# Nanobody variants against a DUF4258 domain-containing protein

Target sequence: MIVESIRLRRKIKEKIETKHSITLIEIEKVLLENNPKFRKAKDCFIGMGLWKRHLTIFFNYNAKVKEAGIITAYPSSKWQIKLYKQMK

Starting nanobody, numbered sequentially along the chain: QVQLVQSGGGLVQAGGSLRLSCAASVRIDRFPFVGWYRQAPGKQRELVADINSDGDPFYADSGKGRFTISRDNAKNTVYLQMNRLKPEDTAVYYCHAMPPLDPPKDAWGQGTQVTVSS

This is the structural model for those sequences.
Amino acid sequence: MIVESIRLRRKIKEKIETKHSITLIEIEKVLLENNPKFRKAKDCFIGMGLWKRHLTIFFNYNAKVKEAGIITAYPSSKWQIKLYKQMK
Amino acid sequence: QVQLVQSGGGLVQAGGSLRLSCAASVRIDRFPFVGWYRQAPGKQRELVADINSDGDPFYADSGKGRFTISRDNAKNTVYLQMNRLKPEDTAVYYCHAMPPLDPPKDAWGQGTQVTVSS
């Protein structure tokens, strides 16, 4: 999977900035640039990766334009970091 | 709060098999992270196998080809079938789940000892 752009709606942006101090720049750096690992879930995809901190990002994927529509994001738990490190 | 109750485990000779079970107090079919970790004496806890909400497994190299993770959504239970066991598989095995909450909180089973004798 390759992500080329991020869609971040205002309500979701405000929520994740308030709860976790996560910005669009952090999401872009993790999903577009810094060796992200992807996992399919029932109704969405999950991206994990490290920029300044390790993030877990839930998103809907539009394969036609390679766009990730952000559902939520939060700092990864240490167990998600261990899973990320073991993924190829 | 998610509670995970493990069963199975025990003493087995090398080459033998065991099945570990982990029953959840809630539905786990939508959990993005459900799996098994293990911790040998003096070592850090490491991933063994994990299964996503679509039922796709991931295996650490240590058990690949010998271990099978599965789940029964009707029973809210996750299984680890361990075949061709080696003394190196001796550890405490922990069930792990992470609900799709924000922020998520890891849930752990109580641990079960697996001992493989040569």
């Amino acid at each position: 999977m390759i992500v080329e752009s991020i869609r971040l709606r205002r309500k979701i942006k405000e929520k994740i900035e308030t709860k976790h101090s996560i910005t669009l720049i952090e999401i872009e750096k993790v999903l577009l640039e810094n060796n992200p690992k992807f996992r399919k879930a029932k109704d969405c995809f999950i991206g994990m990766g490290l920029w300044k901190r390790h993030l877990t990002i839930f998103f809907n994927y539009n394969a036609k334009v390679k766009e990730a529509g952000i559902i939520t994001a939060y700092p990864s738990s240490k167990w998600q970091i261990k899973l990320y490190k073991q993924m190829k | 709060q998610v509670q995970l109750v493990q069963s199975g485990g025990g003493l087995v000779q090398a080459g033998g098999s065991l099945r570990l079970s982990c029953a959840a107090s809630v539905r786990i079919d939508r959990f993005p992270f459900v799996g098994w970790y293990r911790q040998a004496p003096g070592k850090q806890r490491e991933l063994v196998a994990d299964i996503n909400s679509d039922g796709d497994p991931f295996y650490a190299d240590s058990g690949k080809g010998r271990f099978t993770i599965s789940r029964d959504n009707a029973k809210n239970t996750v299984y680890l079938q361990m075949n061709r066991l080696k003394p190196e598989d001796t550890a405490v095995y922990y069930c792990h789940a992470m609900p799709p909450l924000d922020p998520p909180k890891d849930a752990w089973g109580q641990g079960t000892q697996v001992t493989v004798s040569s």

All structures and binding outcomes described here are computed, not measured.

## CDR1 and CDR3

The first variant, Phe31→Leu/Pro32→Ala/Met98→Gln, is predicted to be damaging relative to the starting nanobody, which serves as the template. In the template, Pro32 of CDR1 rests against target Ile46 and Phe58, Met98 of CDR3 lies against target Gln80, and Phe31 has no lasting contact. The variant cannot be placed reliably on the target. Lost nonpolar contact is a plausible cause, but no swap can be singled out.

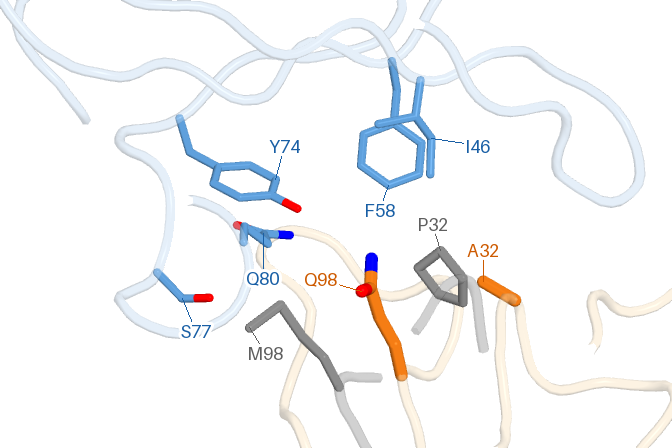
Met98→Gln and Pro32→Ala near target Ile46, Phe58 and Gln80, with old side chains gray, new ones orange and target residues blue. In every panel, a dashed line is a polar contact in that particular model; the discussion ignores those that don't recur across predictions.

Asp29→Arg/Asp102→Thr is computed to be unfavorable. Asp29 in CDR1 only grazes target Lys42, whereas Asp102 in CDR3 forms salt bridges with target Lys15 and Lys19 and hydrogen bonds with Lys19, His20 and Thr72. The variant's binding mode is uncertain. Both swaps remove negative charge near lysines, which probably suits this surface poorly.

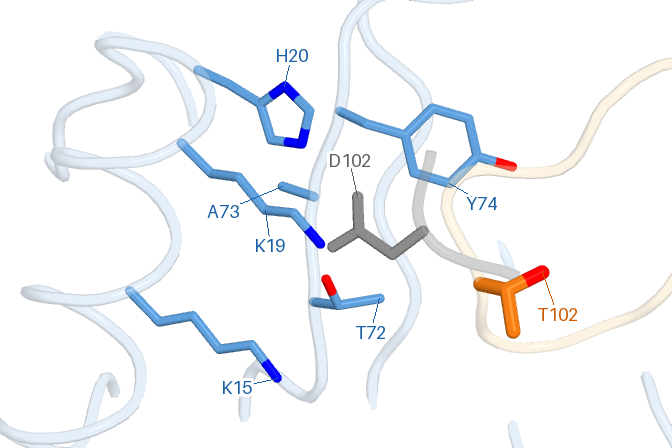
Asp102→Thr with target Lys15, Lys19, His20 and Thr72.

With Met98→Tyr alone, the nanobody is less likely to bind, by the model. The methionine lies against target Gln80, and the tyrosine variant finds no dependable placement. A rigid aromatic ring may be too bulky for a space that a flexible chain can occupy.

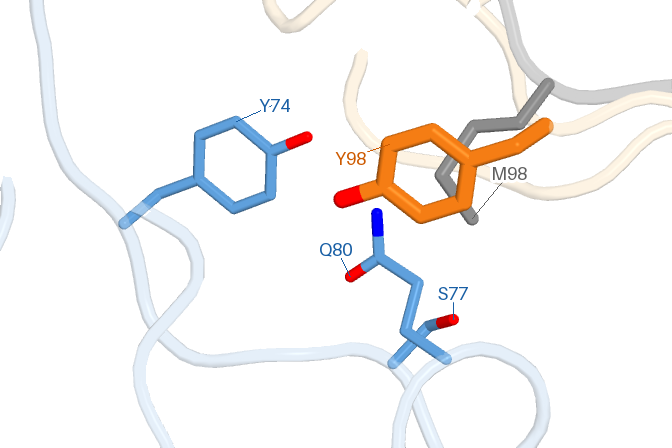
Met98→Tyr, overlaid on the template's pose, beside target Tyr74, Ser77 and Gln80.

## CDR2 and the neighboring loops

Arg30→Trp/Asp54→Gly is predicted to be tolerated, and the template is unchanged. Arg30 in CDR1 gives up a salt bridge to target Asp43, and Asp54 in CDR2 gives up one to target Lys40. The tryptophan finds no stable partner, and the glycine only brushes target Lys42. Elsewhere, binder Phe33 loses some packing, while the backbone of binder Leu47 gains a hydrogen bond to target Gln86. Both salt bridges thus appear dispensable.

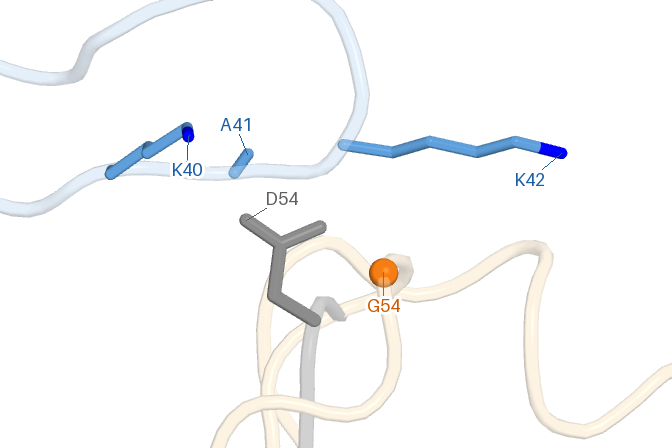
Asp54→Gly beside target Lys40, Ala41 and Lys42.

The pair Asn52→Asp/Asp106→Trp is computed to be unfavorable. Asn52 in CDR2 hydrogen-bonds to the backbone of target Lys40, and Asp106 in CDR3 sits against target Trp79. The model gives no clear arrangement for the variant. Aspartate lacks asparagine's side-chain hydrogen-bond donor, and tryptophan could crowd Trp79, so either swap might be responsible.

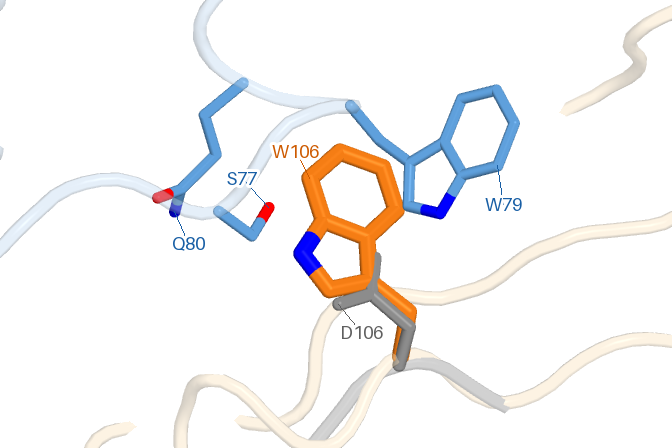
Asp106→Trp, overlaid on the template's pose, near target Ser77, Trp79 and Gln80.

Asp29→Asn/Pro103→Ile is computed to be neutral and is not adopted. The original residues make only glancing contact, Asp29 with target Lys42 and Pro103 of CDR3 with target Lys19 and His20, and neither replacement keeps a regular partner. Binder Gln44 and Leu47 gain hydrogen bonds to target Lys82 and Gln86, while the Arg30 salt bridge and some Phe33 packing disappear. The swapped positions seem peripheral in this template.

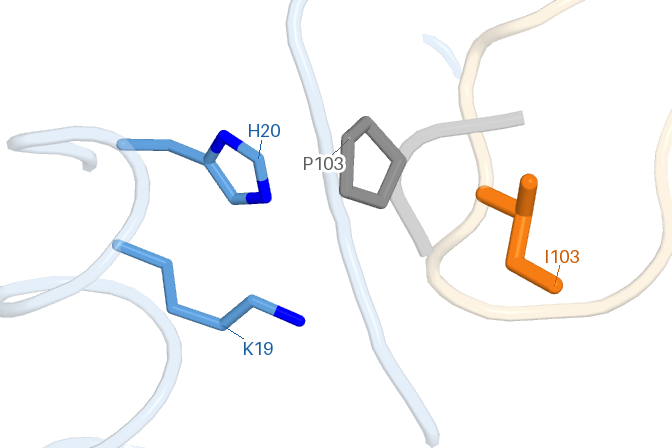
Pro103→Ile next to target Lys19 and His20.

Combining Phe58→Asp/Asp102→Glu is predicted to be damaging. Binder Phe58, in CDR2, covers Leu83, Gln86 and Met87 of the target, and the variant has no well-defined position. A carboxylate is probably a poor match for that largely nonpolar patch. Glutamate at 102 preserves the charge, but its extra length could disturb the polar network around target Lys19.

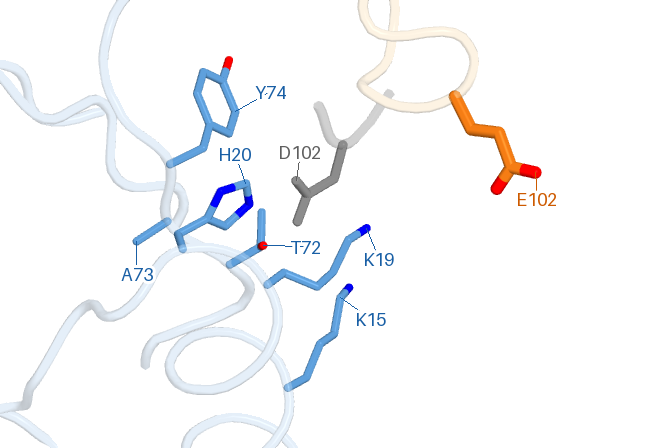
Asp102→Glu, overlaid on the template's pose, with target Lys15, Lys19, His20 and Thr72.

Ile51→Val, a single swap in CDR2, is computed to be unfavorable. The isoleucine makes only marginal contact with target Arg39, yet the valine variant cannot be positioned with confidence. The contacts do not explain this result, although Ile51 may help support the loop from within.

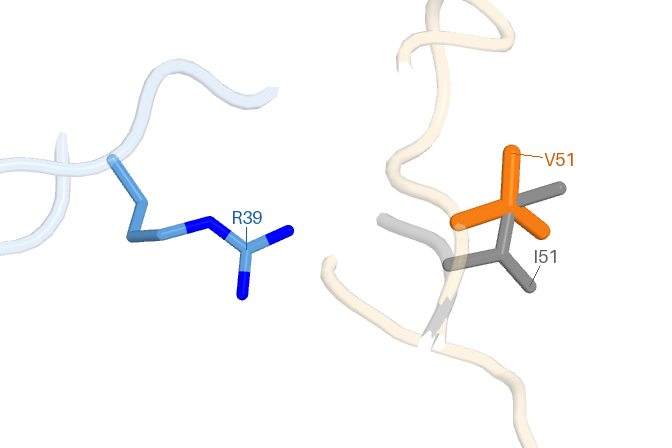
Ile51→Val near target Arg39.

Asp56→Glu/Pro103→Tyr/Pro104→Phe is predicted to be tolerated, without displacing the template. In CDR2, position 56 trades a faint contact with target Arg39 for one with Lys40. In CDR3, Tyr103 lies along target Lys19 and hydrogen-bonds to it, but Phe104 loses the proline's contact with target Tyr74. The remaining contacts shift as they do with Asp29→Asn/Pro103→Ile, and the gains and losses appear to cancel.

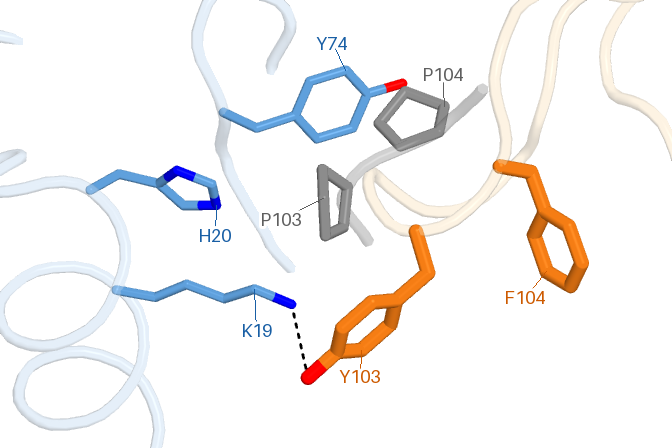
Pro103→Tyr and Pro104→Phe with target Lys19, His20 and Tyr74.

## Phe33 and the CDR3 loop

The single swap Phe33→Val is predicted to be damaging. This CDR1 ring nestles among target Arg39, Ile46, Met48, Gln80 and Leu83, and with valine the model settles on no convincing complex. Valine is also hydrophobic, but is probably too short to span this site between the target's strands and helix.

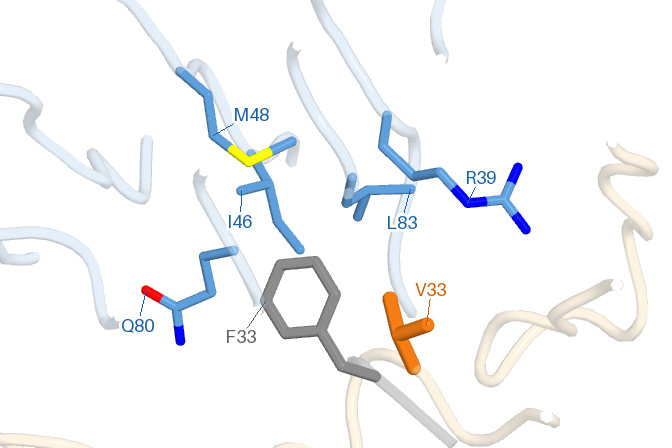
Phe33→Val among target Arg39, Ile46, Met48, Gln80 and Leu83.

A nanobody carrying Asp102→Ser/Asp106→Tyr is less likely to bind, by the model, and its placement is unresolved. Serine cannot reproduce the salt bridges from Asp102 to target Lys15 and Lys19, and tyrosine adds bulk where Asp106 meets target Trp79. Every replacement of either aspartate fares poorly, though always in company with another swap.

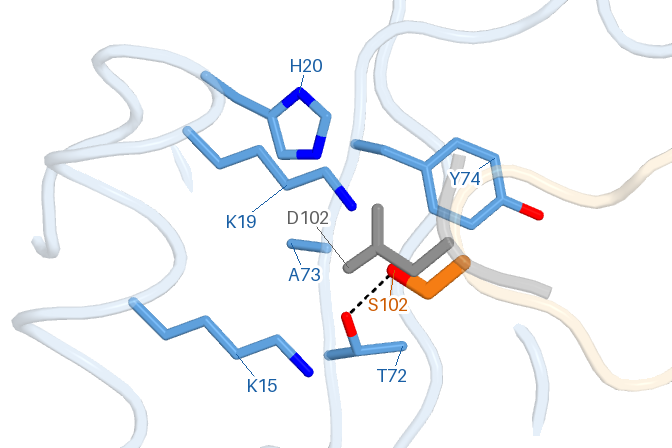
Asp102→Ser with target Lys15, Lys19, His20 and Thr72.

Asp29→Trp/Met98→Tyr/Pro104→Tyr is computed to be unfavorable. Large rings replace residues that skim target Lys42, lie against Gln80 and meet Tyr74, respectively, and no trustworthy arrangement emerges. Met98→Tyr is unfavorable by itself and could account for the result, so little can be said about the other swaps.

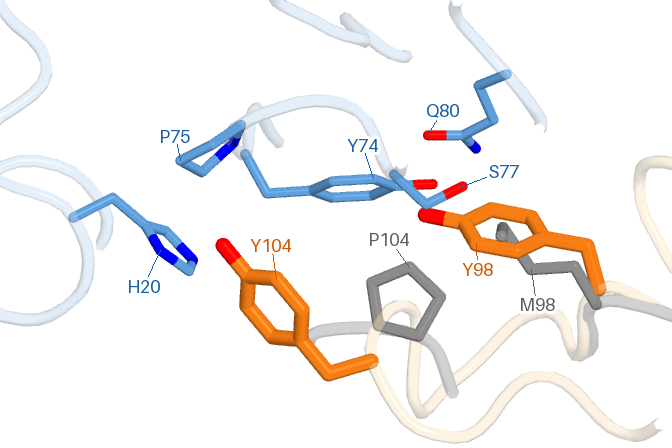
Met98→Tyr and Pro104→Tyr, overlaid on the template's pose, near target His20, Tyr74 and Gln80.

For Phe33→Met/Asp50→Tyr/Pro104→Val, the effect is predicted to be damaging. The swaps remove the ring beside target Ile46 and Met48, the salt bridge from CDR2 to target Arg39, and the proline against target Tyr74. The variant's orientation is uncertain. Since an earlier variant tolerates losing Pro104, suspicion falls mainly on positions 33 and 50.

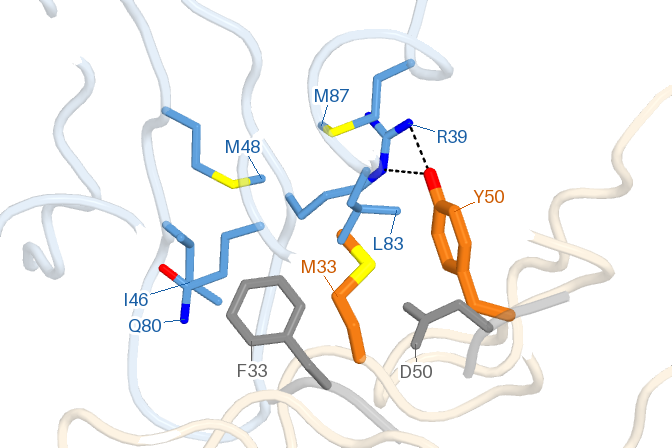
Phe33→Met and Asp50→Tyr near target Arg39, Ile46, Met48 and Leu83.

## CDR2 and the start of CDR3

Asp54→Thr/Pro99→Ser is predicted to be strongly advantageous and becomes the new template. Thr54 gives up the salt bridge to target Lys40 and only grazes Lys42. Ser99 lightly contacts target Tyr74 and Gln80, where the proline had no consistent partner. Binder Phe58 now reaches target Arg39, but the other shifts resemble those in neutral variants, so the contacts do not explain the size of the gain. Removing the proline may let CDR3 settle better, though neither swap is tested alone.

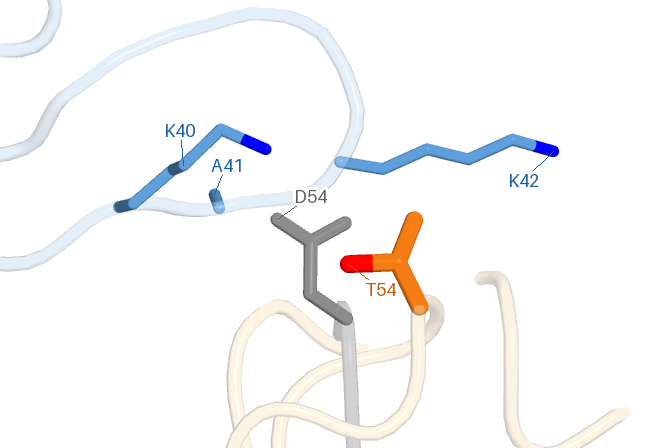
Asp54→Thr beside target Lys40, Ala41 and Lys42.

On this template, Phe58→Val/Pro100→Gly/Leu101→Thr is computed to be favorable, and all three swaps are carried forward. Binder Phe58 lay against target Arg39 and Met87, whereas the valine meets Leu83, Gln86 and Met87. In CDR3, Gly100 and Thr101 contact the target only lightly, around Tyr74. Binder Phe33 regains target Met48 and Gln80 while leaving Arg39, and Tyr37 recovers a hydrogen bond to the backbone of target Trp79, although those from binder Gln44 and Leu47 are lost. A compact nonpolar residue may fit the helix better, but the credit belongs to the group.

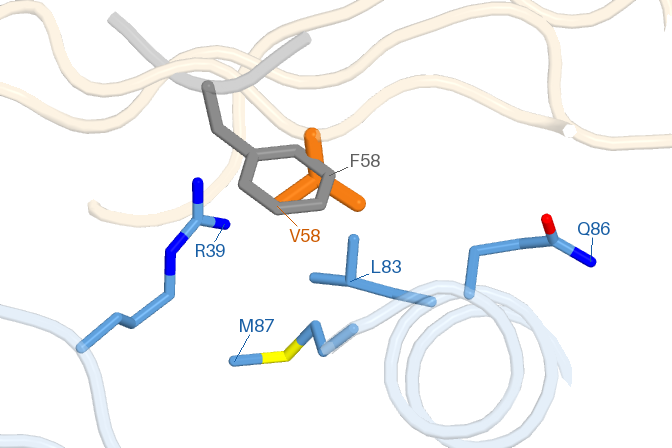
Binder Phe58→Val with target Arg39, Leu83, Gln86 and Met87.

Adding Met98→Glu makes the nanobody more likely to bind, by the model, and the swap is kept. Methionine lies against target Ser77, Trp79 and Gln80. Glutamate stays against Gln80 and hydrogen-bonds to both Ser77 and Gln80, while the backbone of binder Arg45 gains a hydrogen bond to target Lys82. A slender side chain that accepts hydrogen bonds appears to suit this polar spot. The earlier glutamine swap came with CDR1 changes on another template, so it does not show whether the charge is required.

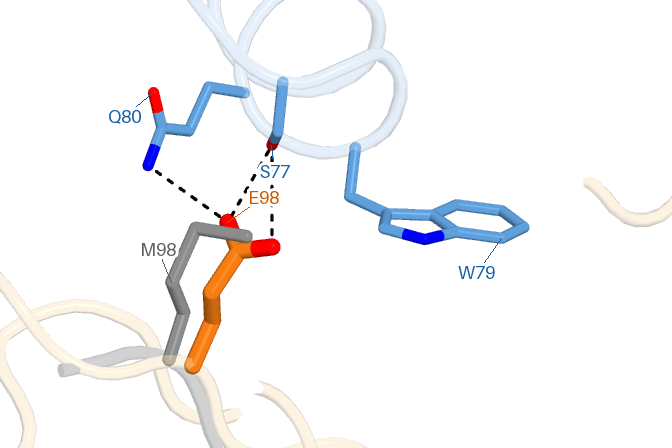
Met98→Glu with target Ser77, Trp79 and Gln80.

## The resulting complex

The best design carries Asp54→Thr/Phe58→Val/Met98→Glu/Pro99→Ser/Pro100→Gly/Leu101→Thr. It is computed to be far more favorable than the starting nanobody, and its interface is modelled with confidence.

Final sequence: QVQLVQSGGGLVQAGGSLRLSCAASVRIDRFPFVGWYRQAPGKQRELVADINSTGDPVYADSGKGRFTISRDNAKNTVYLQMNRLKPEDTAVYYCHAESGTDPPKDAWGQGTQVTVSS

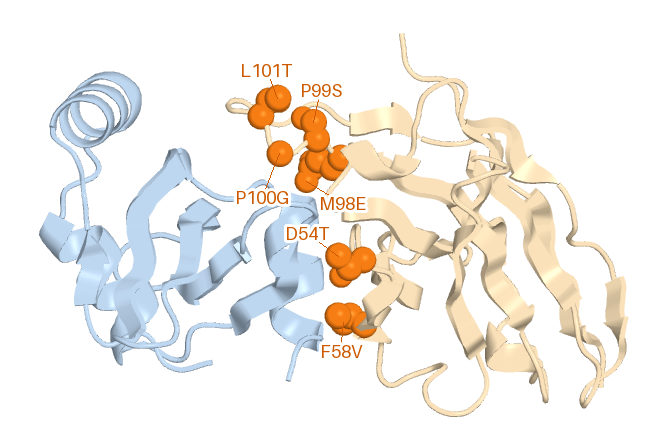
The whole final complex, with the target pale blue, the binder pale orange and side chains that differ from the start as orange spheres.

## What this target wants from a binder

The predictions favor nonpolar coverage of the target's strands and adjoining helix. Phenylalanine at binder position 33 fills the site among target Ile46, Met48, Gln80 and Leu83, and a compact hydrophobic residue at 58 meets Leu83, Gln86 and Met87. Binder Tyr37, Arg45 and Trp108 gather around target Trp79, although these framework positions are not varied.

Around this core, the predictions favor well-placed polar groups on the binder: glutamate at 98 for target Ser77 and Gln80, aspartate at 102 for Lys19 and His20, aspartate at 50 for Arg39, and asparagine at 52 for the Lys40 backbone. Of these, only the glutamate is supported by a single swap. Small residues at 99 to 101 and threonine at 54 accompany the predicted gains, while positions 30 and 103 accept substitution.

The predictions argue against shortening binder Phe33 or Ile51 to valine and against tyrosine at 98. With less certainty, they also disfavor a carboxylate at 58, an aromatic ring at 106 and any replacement of Asp102.